User: What is the target?

Expert: It is a DUF3263 domain-containing protein from Nocardiaceae, possibly just one domain of it. The binder is an antibody Fv. Every structure and outcome here is a computed prediction, and none comes from an assay.

User: These are the starting sequences.

Target: MTRTPFPAASRSTTPGAAPLATDPTDPSETDLAMVAFLRRWYVYGGGRAEDILVEFGLAPLEFFGRVKVSLENGVRVTDRALVEPMLAVCRKRLWLGQ

Binder: VH: QVQLQQSGAELVKPGASVKLSCTPSGFSFTSDYFQWVKQRPEQGLEWIGRIWPDVDFAKYDPKFQGKATITADTSSNTAYLQLSSLTSEDTAVYYCASRPFDSGDRRFGAYWGQGTTVTVSS VL: DIEMTQSPSSLGVSVGEKVTMSCKSSQNLVINGLGYYRLAWYQQKPGQSPKLLIYWGSTRRSGVPDRFTGTGSGTDFTLTISSVKAEDLAVYYCQQYTYSPSTFGAGTKLELK

Modelled complex:
Amino acid sequence: MTRTPFPAASRSTTPGAAPLATDPTDPSETDLAMVAFLRRWYVYGGGRAEDILVEFGLAPLEFFGRVKVSLENGVRVTDRALVEPMLAVCRKRLWLGQ
Amino acid sequence: QVQLQQSGAELVKPGASVKLSCTPSGFSFTSDYFQWVKQRPEQGLEWIGRIWPDVDFAKYDPKFQGKATITADTSSNTAYLQLSSLTSEDTAVYYCASRPFDSGDRRFGAYWGQGTTVTVSS
Amino acid sequence: DIEMTQSPSSLGVSVGEKVTMSCKSSQNLVINGLGYYRLAWYQQKPGQSPKLLIYWGSTRRSGVPDRFTGTGSGTDFTLTISSVKAEDLAVYYCQQYTYSPSTFGAGTKLELK
Repeated sequence: MTRTPFPAASRSTTPGAAPLATDPTDPSETDLAMVAFLRRWYVYGGGRAEDILVEFGLAPLEFFGRVKVSLENGVRVTDRALVEPMLAVCRKRLWLGQ
Repeated sequence: QVQLQQSGAELVKPGASVKLSCTPSGFSFTSDYFQWVKQRPEQGLEWIGRIWPDVDFAKYDPKFQGKATITADTSSNTAYLQLSSLTSEDTAVYYCASRPFDSGDRRFGAYWGQGTTVTVSS
Repeated sequence: DIEMTQSPSSLGVSVGEKVTMSCKSSQNLVINGLGYYRLAWYQQKPGQSPKLLIYWGSTRRSGVPDRFTGTGSGTDFTLTISSVKAEDLAVYYCQQYTYSPSTFGAGTKLELK
């Protein structure tokens, strides 16, 4: 199930209540953009919360949670050696809550 | 200093194909994305599509589906636009644009190539 | 697709005049509650590539003169030039990059009276 445009998603006041239906063979453009963002920013600790909010409209916990799931489900990264370092950043940011 | 260098002008016959290139220079290329834009003579800008090289993913305006193919080669730091089955409607200047990964004023549409003129002549 | 409507299509001005041009989106471009919109403004002079002036709806690119101001929210966006200089004569385009496909407005041509 692909992520719908803004009007359908504006009701999400319940954390994790609707797990993202991500097809690893046809991921949403948003999930791909989020993985691409972390690919560029993982070296710097994953990116600033302000940048994540501006780019995706998400708090860090939701962002890193979604990217971690995408990577675990096999969303492609052209350089596969980076998947584990990127996951490590997700785990660290989720542990820190920031 | 970052610059985008596009391939040279193309003069081609109807029905042919061309492949245009766009290469950042001045630093190691780690792009967020590239986009391609068409501009017909004395007309406005038309978005063709965007590619995220790191995730092997491109999105297109539906009116360019089947006409345009956008690819990237991370080993050569180059994005490509291939146009197929050319007609006089494809005569235009084609621009690439990119943003580097840093978060400053370079985040969206910051760098444009010089444009590549494609002329389709019978 | 998101339609971007720019008005006016052309505008005659004198040097020193304040000008305002409009860009209207067929859909709300809201992403966050901080007033950042994925809406860019470009300046294009004859024979040149477009140049980015404004991104996120209101953020001026480094090196762009203070006389250029982007404002607006939701569906309605404005580019203002507080005191026009001869070098500002160009076509101005807006672009939404919130939704795929990304779309440009048809442009506003700024020319001398």

Where does the antibody sit?

Expert: On a mostly helical surface. Numbering is sequential along each chain; HC and LC mark the antibody's heavy and light chains, and unmarked residues are the target's. CDR-H2 covers the helix bearing Glu29, Leu32 and Ala36 and hydrogen-bonds to Thr78 in a loop. CDR-H3 reaches Arg40, Tyr44, Asp51 and Glu55, while the LC lies against Leu53 to Glu55.

User: Would you expect LC Y36M to destabilise the complex?

Expert: No, stability likely stays the same. In CDR-L1, methionine takes over tyrosine's packing against Val54, suggesting that this hydrophobic contact needs no aromatic ring. The starting design remains the running best.

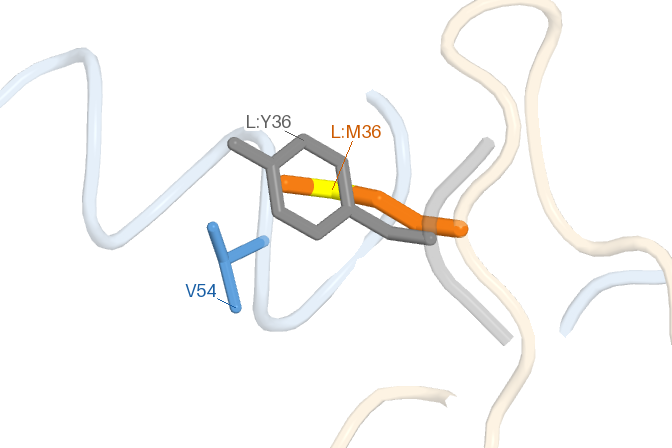
LC Y36M beside Val54, with the old side chain gray, the new one orange and target residues blue. Each close-up shows one of several predicted models, with close polar atoms joined by dashes; the description keeps to bonds found in a majority of the models.

User: Does HC D32V with LC R38K leave binding intact?

Expert: Yes, it is predicted to be essentially untouched. HC Asp32 in CDR-H1 only brushes Arg40, and valine has no lasting contact. LC Arg38 hydrogen-bonds to the Glu55 backbone, whereas the shorter lysine just grazes that residue. Neither original contact seems essential, and neither mutation is kept.

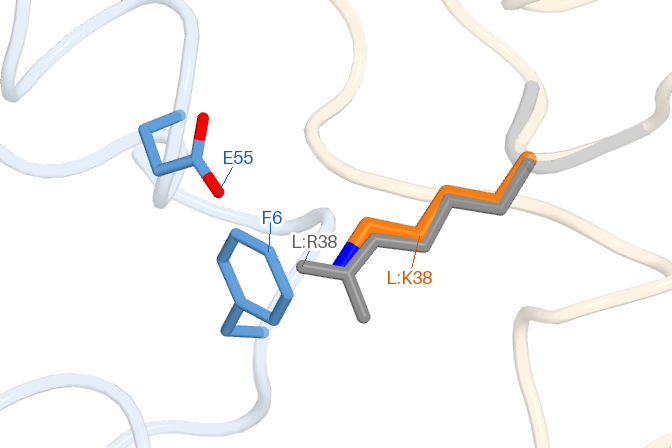
LC R38K with target Phe6 and Glu55.

User: Would swapping the running best for the HC D105G mutant improve our hit?

Expert: Yes, a predicted improvement, and it becomes the running best. HC Asp105 in CDR-H3 has no stable contact, and glycine only skims Trp41. The pose moves: HC Thr30 hydrogen-bonds to Arg40 and LC Tyr99 meets Leu20, while HC Arg107 loses its salt bridge to Asp51. Glycine's flexibility may let the loop settle differently.

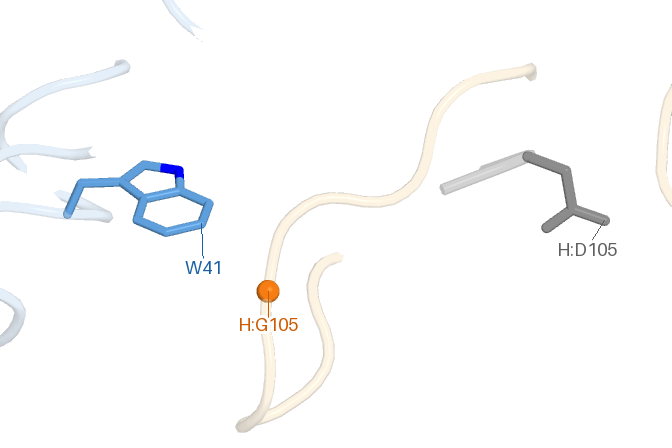
HC D105G with target Trp41.

User: Are HC D54E, R99Y and R106T tolerated together without loss of affinity?

Expert: No, predicted affinity falls sharply, so the mutant is dropped. In the running best, HC Asp54 pairs with Arg40 and hydrogen-bonds to Thr78, HC Arg99 pairs with Glu55, and HC Arg106 brushes Trp41. The mutant cannot be placed reliably on the target. Removing the charge facing Glu55 is a plausible cause, but the three effects cannot be separated.

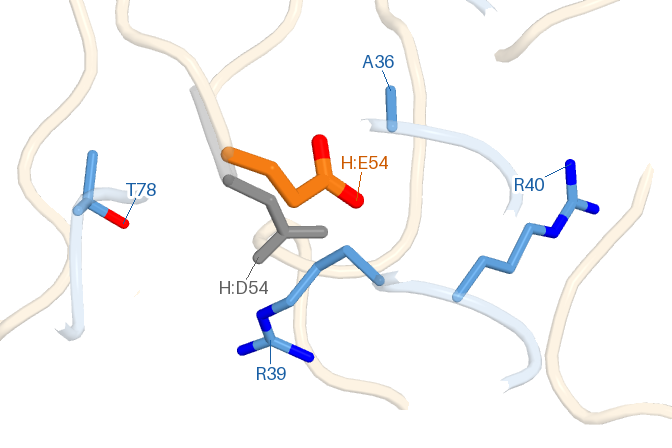
HC D54E with target Ala36, Arg39, Arg40 and Thr78.

User: Is binding lower or higher after HC S103P and G105D?

Expert: Higher, by prediction, making this the running best. HC Ser103 has a backbone hydrogen bond to Tyr44; proline instead lightly touches Phe37, Arg40, Asp51 and Glu55. The restored aspartate grazes Trp41, as glycine does. HC Asp102 replaces HC Asp54 as Arg40's salt-bridge partner. Only HC Pro103 now differs from the start, so it accounts for the net gain, perhaps by stiffening CDR-H3.

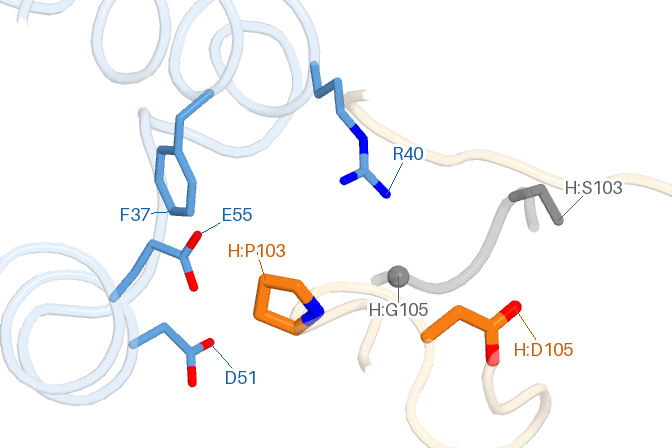
HC S103P and G105D with target Phe37, Arg40, Asp51 and Glu55.

User: Do HC D54A, D102R and D105G cost us anything?

Expert: No cost; modelled binding holds, and the running best stands. HC Ala54 keeps the Thr78 hydrogen bonds and Arg39 contact and adds Ala36, while HC Gly105 loses a faint touch on Trp41. HC Arg102 turns the Arg40 salt bridge into a meeting of like charges. Either that bridge matters little or the other changes compensate.

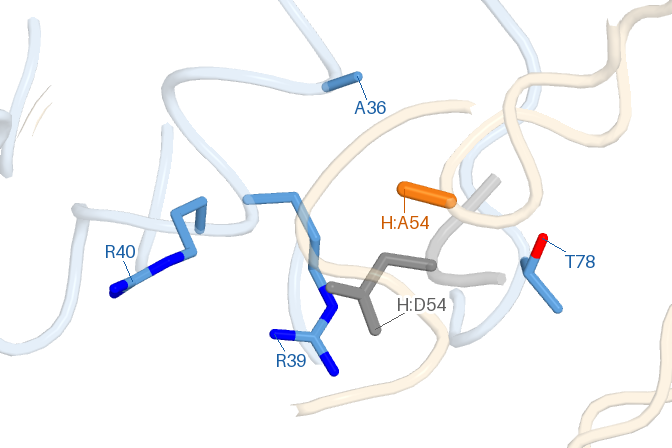
HC D54A with target Ala36, Arg39, Arg40 and Thr78.

User: Would you expect HC F101L and P103S with LC I31V to destabilise the complex?

Expert: Yes, it is likely much less stable, and the mutant is discarded. HC Leu101 rests on Arg40 and Trp41, where phenylalanine has no consistent contact. But HC Ser103 loses proline's light contacts, the HC Asp102 bridge breaks, and LC Val31 slips away from Val54 to Phe56. Losing the proline may contribute, though it is not the only change.

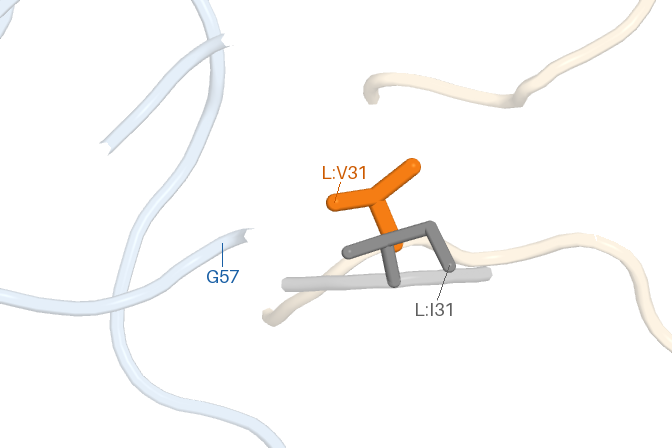
LC I31V with target Gly57.

User: Do HC S31I, D54T and D56Y leave binding intact?

Expert: No, they are predicted to impair it severely, so none is kept. HC Ile31 loses serine's slight contact with Arg40, and HC Thr54 retains the Thr78 hydrogen bonds. HC Tyr56 presses on Arg76 and Thr78, which aspartate only brushes. Meanwhile HC Val55 leaves Leu32 and HC Phe57 leaves Glu29, suggesting a disturbed CDR-H2 fit.

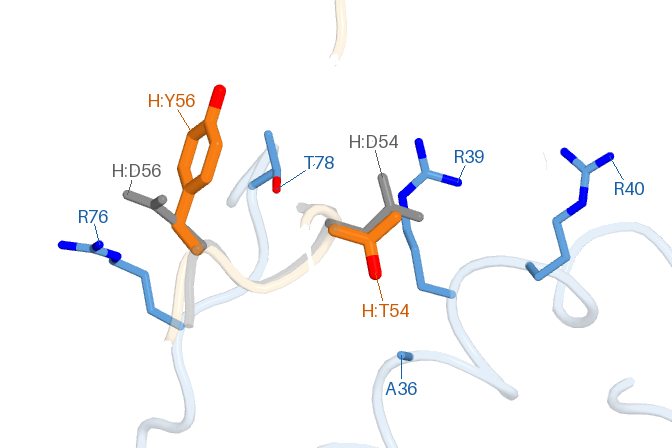
HC D54T and D56Y with target Ala36, Arg39, Arg40, Arg76 and Thr78.

User: Would the HC F57L, D102W and G104Y mutant improve our hit?

Expert: No, it is a predicted setback and is left behind. HC Leu57 keeps Leu32 but loses the ring's contact with Glu29. HC Trp102 gives up the Arg40 bridge and finds no partner, while HC Tyr104 trades a light touch on Trp41 for packing on Arg48. The smaller CDR-H2 side chain or the bulkier CDR-H3 could be responsible.

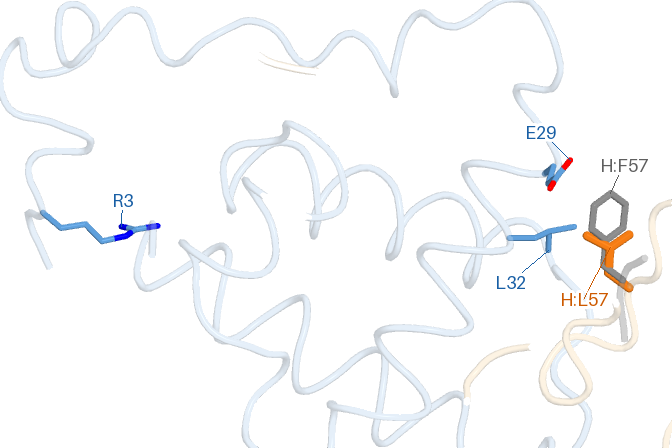
HC F57L with target Arg3, Glu29 and Leu32.

User: Is HC D54A tolerated on its own?

Expert: Yes, with predicted affinity unchanged, so the running best stays. Alanine still touches Arg39 and adds Ala36. The hydrogen bonds to Thr78 survive because they use the antibody's backbone, which probably makes the carboxylate dispensable.

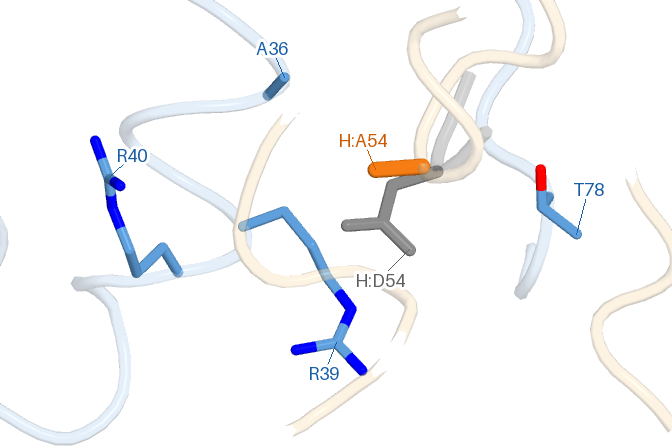
HC D54A with target Ala36, Arg39, Arg40 and Thr78.

User: Is binding lower or higher after HC G104P with LC Y36R and Y99L?

Expert: Lower in the prediction, and the mutant is set aside. HC Pro104 no longer skims Trp41. LC Arg36 exchanges Val54 packing for a salt bridge to Glu50, and LC Leu99 in CDR-L3 loses tyrosine's contacts with Pro24 and Thr25. Bridges to Asp26 and Arg40 also go, so the new charge pair apparently cannot offset the losses.

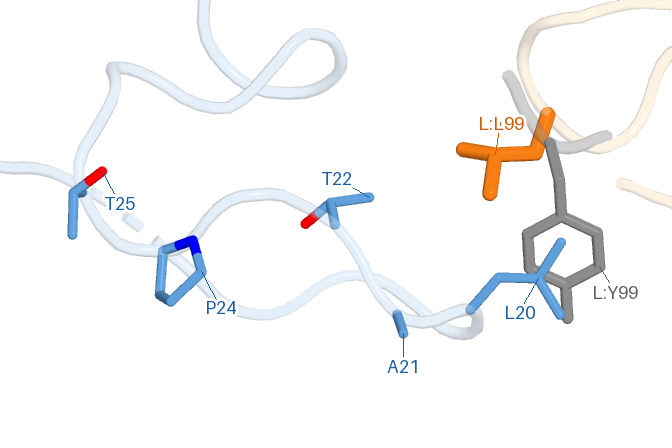
LC Y99L with target Leu20, Ala21, Thr22, Pro24 and Thr25.

User: Does HC D56Y alone cost us anything?

Expert: Yes, a great deal of predicted binding is lost, and aspartate stays. Tyrosine lies against Arg76, Val77 and Thr78, much more contact than aspartate makes. However, the pose shifts, and LC Arg38 loses its packing on Glu55 and LC Tyr99 on Pro24. The ring may be too bulky beside this loop, and it could explain the earlier triple mutant containing it.

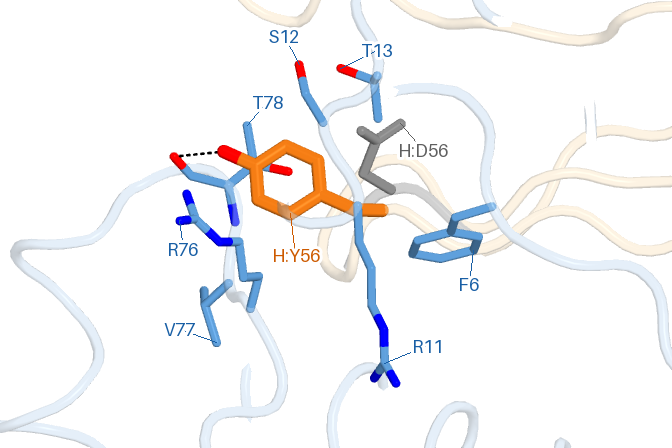
HC D56Y with nearby target residues, including Arg76, Val77 and Thr78.

User: Would you expect HC D54L with LC I31V and P101L to destabilise the complex?

Expert: No, it is likely stabilised, and this becomes the running best. HC Leu54 keeps the Thr78 bonds and Arg39 contact and adds Val35, Ala36 and Val77, a nonpolar patch suited to leucine. LC Val31 adds Leu53 to isoleucine's faint contacts; LC position 101 has no steady contact either way. CDR-H1 also gains hydrogen bonds to Arg39 and Arg40. No single mutation can take the credit.

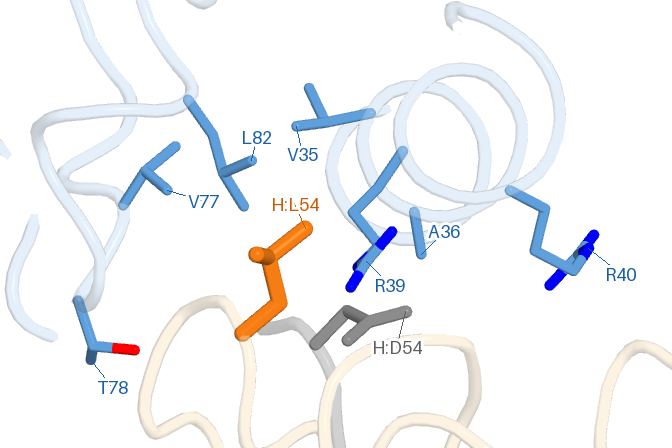
HC D54L with target Val35, Ala36, Arg39, Arg40, Val77, Thr78 and Leu82.

User: Does HC R99K with LC Y99T leave binding intact?

Expert: No, modelled binding is badly impaired, and both are rejected. HC Lys99 preserves arginine's salt bridge to Glu55. LC Thr99, though, loses tyrosine's packing on Glu29, Thr30 and Ala33, and HC Trp52 comes off Glu29. That points toward the missing ring, although lysine may share the blame.

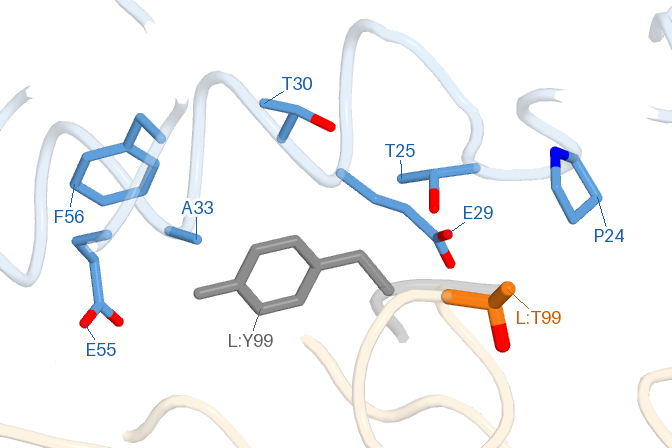
LC Y99T with nearby target residues, including Glu29, Thr30 and Ala33.

User: Would the HC S31R, D56E and A58I mutant improve our hit?

Expert: No, the prediction is a setback, so the running best holds. HC Arg31 keeps serine's contacts with Arg40. HC Glu56 goes beyond aspartate's brush with Thr78 to pack there and pair with Arg76, and HC Ile58 newly grazes Ser10. Contacts with Val75, Glu29 and Trp41 are lost elsewhere, but the cause is unclear.

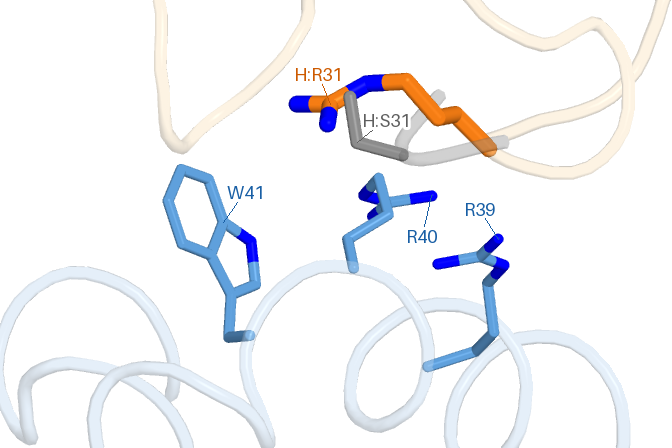
HC S31R with target Arg39, Arg40 and Trp41.

User: Is HC L54A tolerated without loss of affinity?

Expert: Yes, computed affinity is about the same, and leucine stays. Alanine gives up Val35 and Val77 but retains Ala36, Arg39 and the Thr78 bonds, while HC Val55 picks up Val35. Leucine's extra packing thus seems unnecessary, hinting that its accompanying LC mutations contribute to the earlier gain.

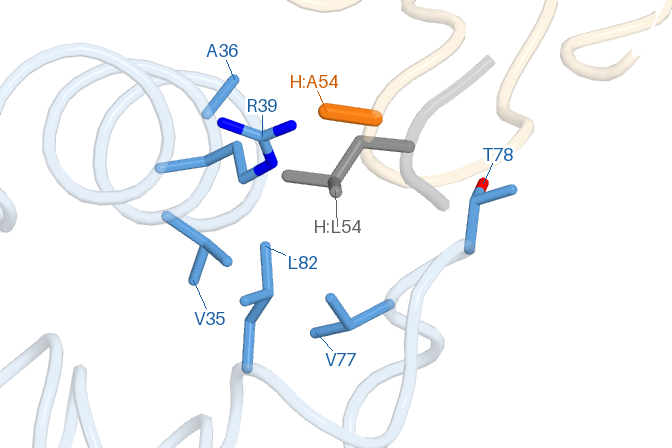
HC L54A with target Val35, Ala36, Arg39, Val77, Thr78 and Leu82.

User: Which design is best overall?

Expert: The one carrying HC D54L and S103P with LC I31V and P101L. It is predicted to bind far better than the start, with a confidently modelled interface.

Its sequence: VH: QVQLQQSGAELVKPGASVKLSCTPSGFSFTSDYFQWVKQRPEQGLEWIGRIWPLVDFAKYDPKFQGKATITADTSSNTAYLQLSSLTSEDTAVYYCASRPFDPGDRRFGAYWGQGTTVTVSS VL: DIEMTQSPSSLGVSVGEKVTMSCKSSQNLVVNGLGYYRLAWYQQKPGQSPKLLIYWGSTRRSGVPDRFTGTGSGTDFTLTISSVKAEDLAVYYCQQYTYSLSTFGAGTKLELK

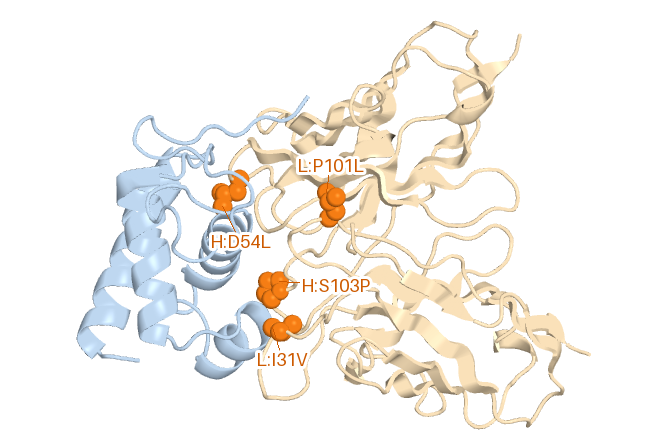
The final complex, with the target pale blue, the binder pale orange and side chains that differ from the start as orange spheres.

User: So what does this target want from a binder?

Expert: The predictions favor a CDR-H2 whose backbone at HC 53 and 54 hydrogen-bonds to Thr78, with aspartate, alanine or leucine all acceptable at HC 54. Beside it, HC Trp52, HC Phe57 and LC Tyr99 lay aromatic rings on the helix from Glu29 to Ala36, and HC Arg50 and HC Lys59 supply positive charge for Glu29. Small polar CDR-H1 residues meet Arg39 and Arg40.

They also favor proline at HC 103, a salt bridge from HC Arg99 to Glu55, and hydrophobic cover for Val54 from tyrosine or methionine at LC 36. The clearest thing to avoid is tyrosine at HC 56. Replacing LC Tyr99 or HC Arg99, or changing HC Gly104, also looks risky, though those changes appear only in combinations.